Researcher: The target is a winged helix-turn-helix protein from Halomonas, possibly a single domain of it: MKKRFVAPLTEPEQQTLTSAYHHGEKRALRRRAHAILLSDQGHTINQISEILQVRRDAVSRWFKQWEVSGFDGLIHSRPSVTKRTGDGNGHTSV

The starting binder is a nanobody: QVQLQESGGGLVQAGGSLRLSCAASGRTGDIYLMAWFRQTPGKEREFVAAISVRSGFTLYADSVKGRLTISRGNAKNTVSLQMNVLKPDDTAVYYCAAIFRYDGKREVYWGQGTQVTVSS

Computed backbone of the complex, before any changes:
Amino acid sequence: MKKRFVAPLTEPEQQTLTSAYHHGEKRALRRRAHAILLSDQGHTINQISEILQVRRDAVSRWFKQWEVSGFDGLIHSRPSVTKRTGDGNGHTSV
Amino acid sequence: QVQLQESGGGLVQAGGSLRLSCAASGRTGDIYLMAWFRQTPGKEREFVAAISVRSGFTLYADSVKGRLTISRGNAKNTVSLQMNVLKPDDTAVYYCAAIFRYDGKREVYWGQGTQVTVSS
């Protein structure tokens, strides 16, 4: 099976994610930024799951959110409130 | 096919202020992140600040937090860097970067840079 990694980061993205990992106000942002950085460094989802002590499906979801929405996909802080913002504004937690 | 133009650099005394601006033109529709970096000769380029175009979420390097403020400008795909209480250590060439995201691909465009010189 093919191992999944985030697309290679640009220098500005690497540096901004590094800032988010070190200085992000919320723990969730710091952990998600760290996961993206680890993937860019060549760590597999399994390794990231082990390093961060989170489920593999959480890591996979963060990769998807990052690829779809960039930093906006990482700054969501309320897992219990994920909904399509209505009216054809298709923010999908899905 | 995207051009970035920085402006607002110059010479200022320590403790003074400057406002940098960066305007993106051309095919700008997929810019998702704009950022400021700075570089002094002989050193690696240093992250300063970034702003998400869609949400307005901001991030700062620790060395500038509280003194520099990134914001979206008047025009679409324009960002500003308000620089207060400037120190000689802030002397550098300041670069604007714009990051595009589409279809799993990323592209970065850099401006030519604007010199900021802070004298004691």

Where do they meet?

Modeller: On a mostly helical surface. Nothing here has been assayed; all structures and effects on binding are model predictions. Numbering runs sequentially along each chain, without an antibody scheme.

The binder's CDR3 lies over target P12 and E13 and reaches W66 and E67. CDR2 meets target T16, F71, D72 and I75, while CDR1 touches E13, T16 and F71. Framework residues, including F37, F47 and W110, cover the target's P12 to S19 stretch.

Researcher: What would you expect from I99W, in the binder's CDR3?

Modeller: Weaker binding, likely. Tryptophan rests against target P12 and E13 just as isoleucine does, but binder L59 loses target F71 and V108 loses T10. The large ring may nudge its neighbours away. I99 stays.

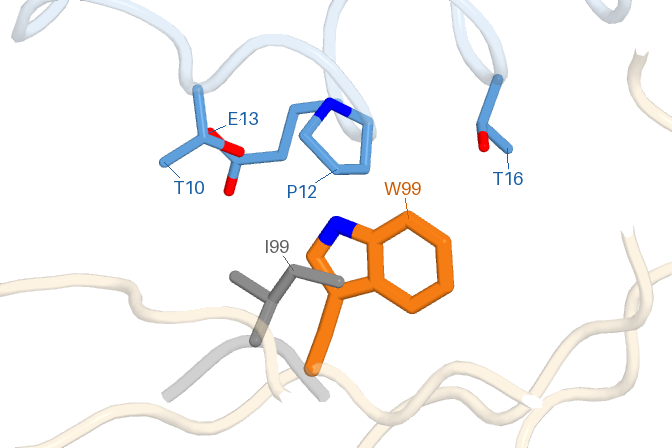
I99W near target P12 and E13, with the old side chain gray, the new one orange and target residues blue. Here and below, any dashes link polar atoms that lie close in one sampled model; the description keeps to bonds found in a majority of the models.

Researcher: Good or bad for binding: F57Y in CDR2 with R101I in CDR3?

Modeller: Good, by prediction. Y57 keeps the ring's contacts with target L29 and I75, adds F71, and hydrogen-bonds to the E25 backbone. I101 trades a hydrogen bond to the target's E67 backbone for contact with S69. Either mutation could be responsible, and both enter the best design so far.

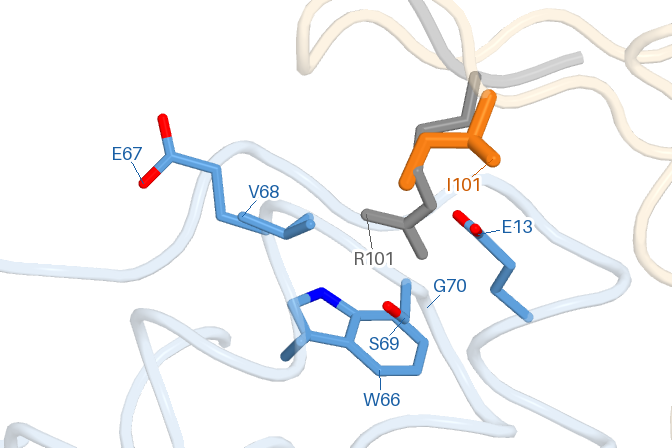
R101I beside target E67 and S69.

Researcher: Would L33N, I99V and R106S tighten or loosen the grip?

Modeller: Loosen it, the model predicts, so the mutant is dropped. N33 hydrogen-bonds to target T16, and V99 keeps P12 and E13. Serine at 106 replaces arginine's salt bridge to target E13 with a hydrogen bond and loses W66. That loss is a plausible cause, though not an isolated one.

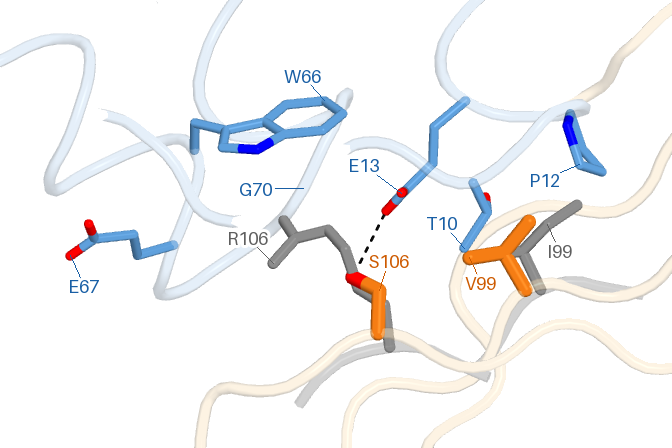
R106S and I99V near target P12, E13 and W66.

Researcher: What would you expect from S55T with A97V?

Modeller: Roughly unchanged binding. T55 gives up serine's hydrogen bond to target D72, while V97 makes fuller contact with target P12. The effects may cancel, or both may be small. Neither is kept.

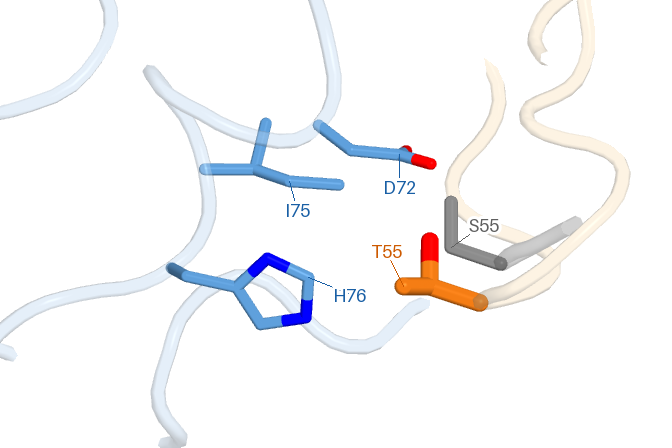
S55T beside target D72, I75 and H76.

Researcher: Are K105P and V108A good or bad?

Modeller: Neither, in the prediction, and the design stays as it is. Binder position 105 has no lasting target contact either way. A108 still reaches target T10 and P12, so a smaller side chain seems sufficient.

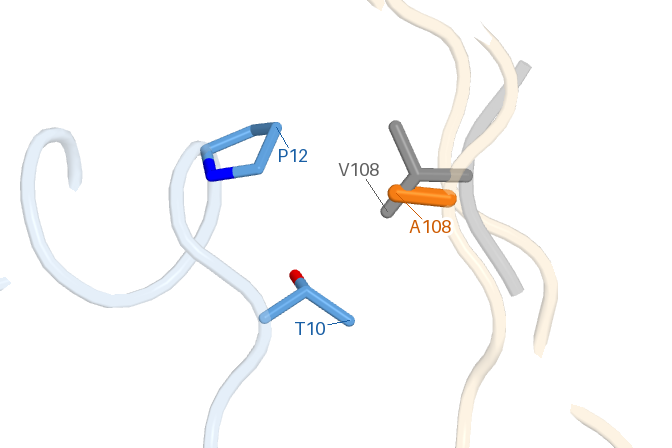
V108A next to target T10 and P12.

Researcher: Would A50L with I99V tighten or loosen the hold?

Modeller: Probably loosen it, so the pair is set aside. Binder A50 sits against target T16, whereas leucine only grazes it. Binder L33 also loses T16, and Y60 loses its backbone hydrogen bond to target S19. With V99 keeping its contacts, I suspect crowding at 50.

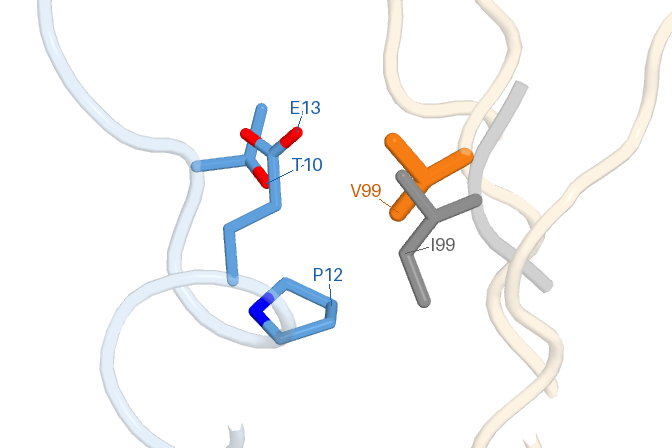
I99V near target T10, P12 and E13.

Researcher: And what would you expect from I99V alone?

Modeller: Stronger binding, probably, and this becomes the best design so far. Valine meets target P12 and E13 just as isoleucine does, so the contacts don't explain the gain. It does suggest that the accompanying mutations caused the two earlier setbacks involving V99.

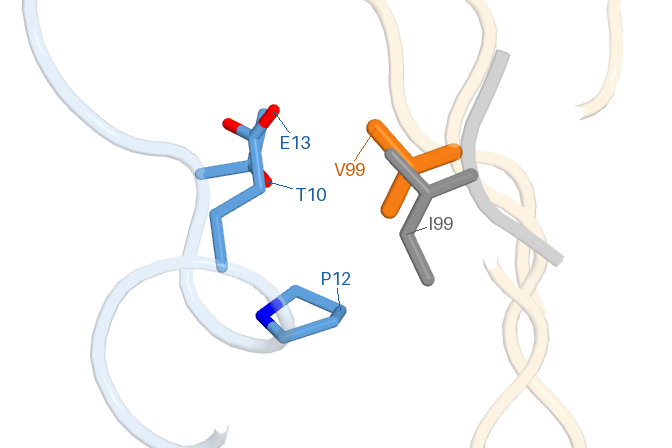
I99V with target P12 and E13.

Researcher: Is R54E with Y57I good or bad?

Modeller: Neither, as modelled, and it isn't carried forward. E54 puts a negative charge near the target's acidic D72, and I57 keeps target I75 but loses L29 and F71. Both look unfavourable, so the contacts leave this result unexplained.

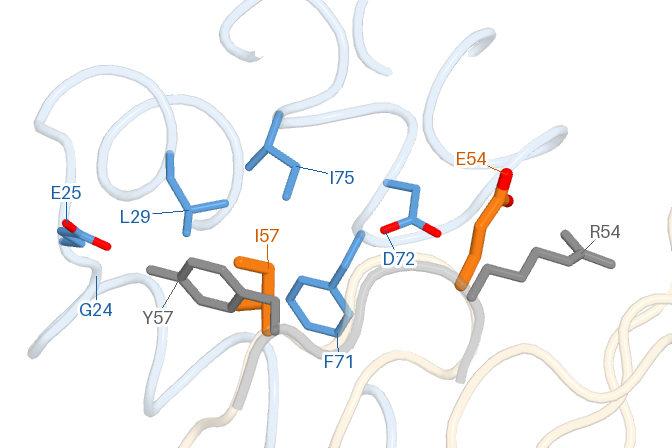
Y57I and R54E near target L29, F71, D72 and I75.

Researcher: Would A97V by itself tighten or loosen the grip?

Modeller: Neither, likely. Valine again fills out the contact with target P12, while binder D62 slips off target H23. The extra contact brings no predicted benefit overall, so A97 remains.

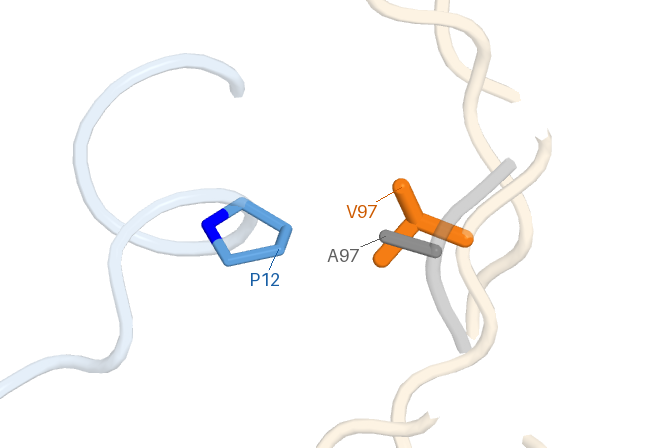
A97V beside target P12.

Researcher: What would you expect from Y32I, S55L and G56S?

Modeller: Stronger binding, probably. L55 lies against target D72, I75 and H76, and the binder's backbone at 54 and 55 hydrogen-bonds to D72. I32 gives up tyrosine's hydrogen bond to target E13 and only skims the surface, while S56 makes no steady contact. Leucine's nonpolar packing is an appealing explanation, but it isn't tested separately. All three join the best design so far.

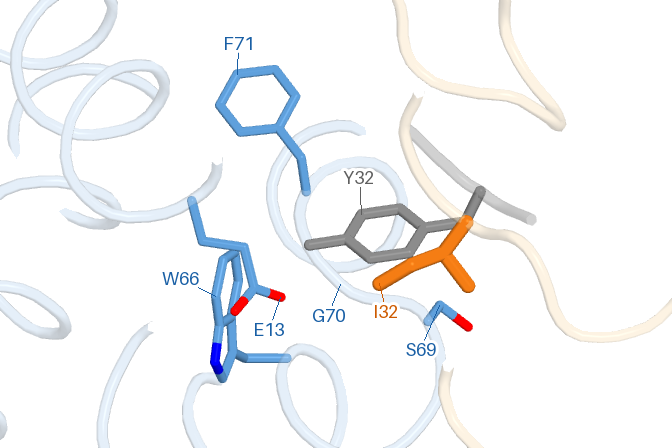
Y32I near target E13, G70 and F71.

Researcher: Good or bad: A97M with V108W?

Modeller: Predicted to be very bad, and discarded. M97 finds no stable contact, and W108 touches target T10 and E13 but loses P12. Binder L33 is displaced from target P12, E13 and T16. The added bulk seems to upset how the binder sits.

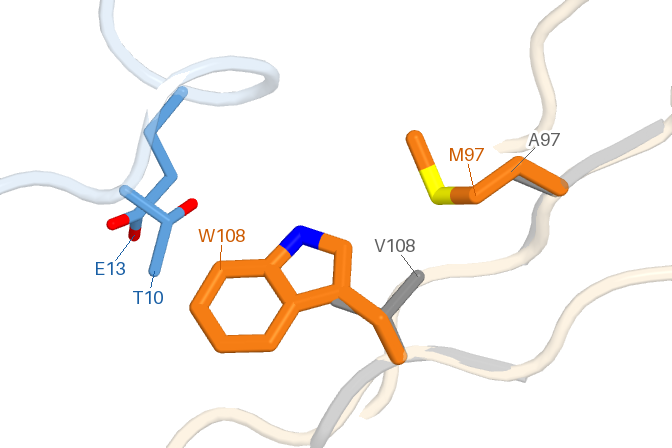
V108W and A97M near target T10 and E13, with the old binder laid onto the new pose.

Researcher: Would V53W with K105P tighten or loosen things?

Modeller: Likely neither, so they aren't adopted. Tryptophan only brushes target D72, as valine does, and P105 stays clear of the target. Binder R106 loses some packing against target E13 and W66, at no evident predicted cost.

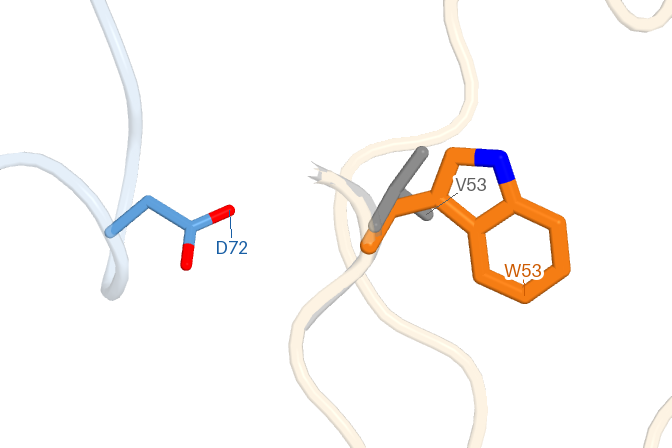
V53W near target D72.

Researcher: What would you expect from V108Y?

Modeller: Much weaker binding, likely, so V108 stays. Tyrosine keeps target P12 but swaps T10 for E13. Binder L33 loses target P12 and E13, and F37 loses E11. With alanine tolerated and both aromatic mutants faring poorly, I infer that there is little room at 108.

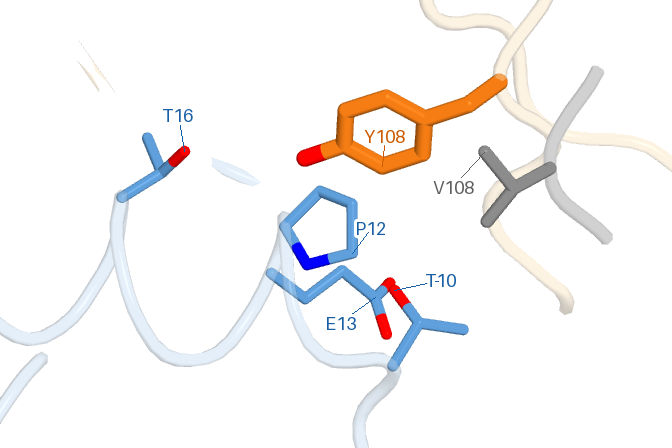
V108Y among target T10, P12, E13 and T16.

Researcher: Are I32R and A97K good or bad?

Modeller: Very bad in the prediction, and not kept. The original residues touch the target only lightly, and the mutant can't be placed reliably, so its contacts are unknown. Burying a lysine near target P12 might be costly, but arginine could also be responsible.

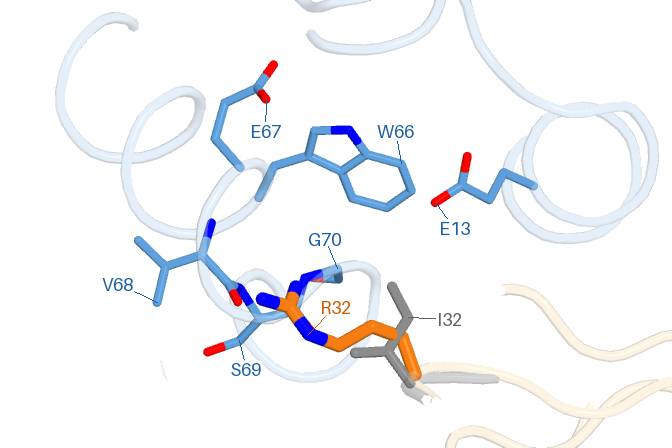
I32R near target E13, S69 and G70, with the mutant laid onto the earlier design's pose.

Researcher: Would V99K with R106Y tighten or loosen the grip?

Modeller: Loosen it greatly, the model suggests, though the binding position is again uncertain. Tyrosine can't reproduce R106's salt bridges to target E13 and E67, and lysine brings a charge where valine covers target P12. Either might do the damage, and both are dropped.

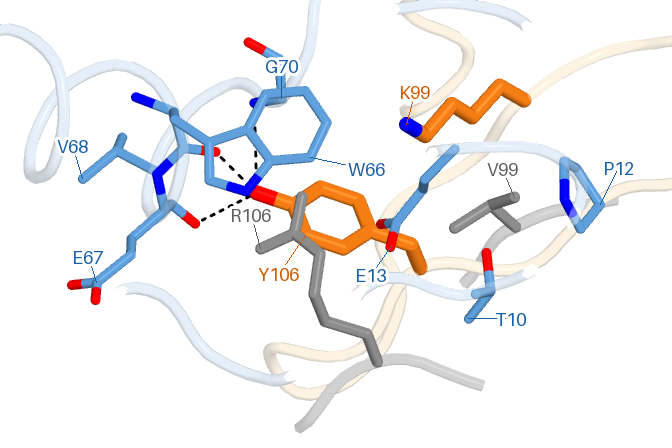
R106Y and V99K near target P12, E13, W66 and E67.

Researcher: What would you expect from S52H, L59S and V99N?

Modeller: Far weaker binding, likely, so none is retained. H52 touches target F71 but loses serine's hydrogen bond to D72. S59 gives up most of leucine's coverage of target T16, S19, A20 and F71. N99 hydrogen-bonds to target T10 and E13 but leaves P12. The new polar contacts apparently don't repay those losses.

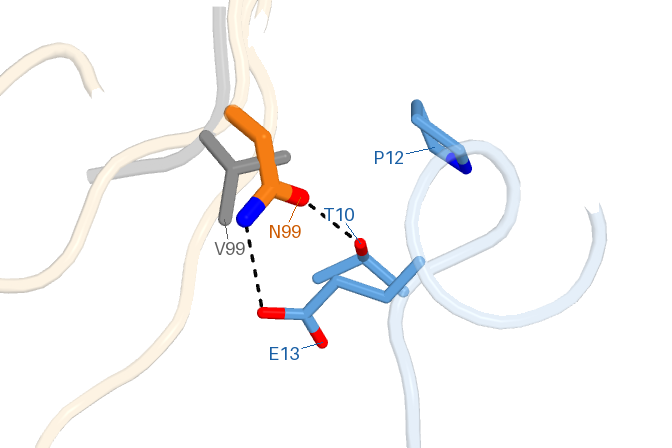
V99N beside target T10, P12 and E13.

Researcher: Which design comes out best overall?

Modeller: The one carrying Y32I, S55L, G56S, F57Y, I99V and R101I. It is predicted to bind far better than the start, with a confidently modelled interface: QVQLQESGGGLVQAGGSLRLSCAASGRTGDIILMAWFRQTPGKEREFVAAISVRLSYTLYADSVKGRLTISRGNAKNTVSLQMNVLKPDDTAVYYCAAVFIYDGKREVYWGQGTQVTVSS

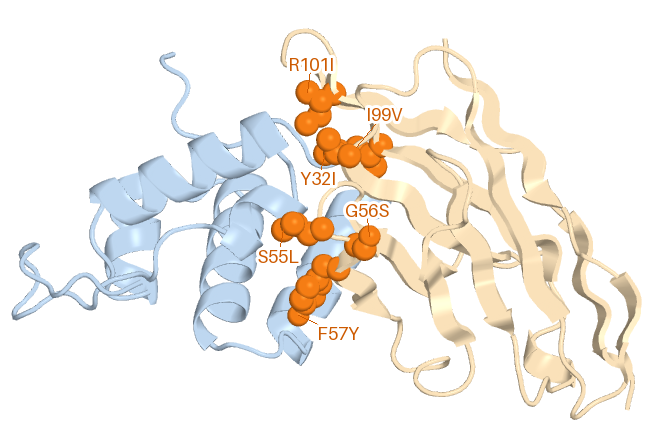
The final complex, with the target pale blue, the binder pale orange and side chains that differ from the start as orange spheres.

Researcher: So what does this target want from a binder?

Modeller: The predictions favor compact, nonpolar side chains around target P12, E13 and T16: valine at binder 99, valine or alanine at 97 and 108, and alanine at 50, alongside L33, F37 and W110.

The best design covers the target's A20, L29, F71 and I75 with L55, Y57 and L59, although a mutant with isoleucine at 57 does about as well. It meets the target's acidic residues with suitable partners: S52 and the CDR2 backbone for D72, R106 for E13 and E67, and R45 for E11.

The clearest things to avoid are aromatic bulk at binder 99 and 108. With less certainty, because these mutations come in combinations, the predictions also disfavor enlarging A50, putting long side chains at 97, making 59 or 99 polar, and replacing S52 or R106.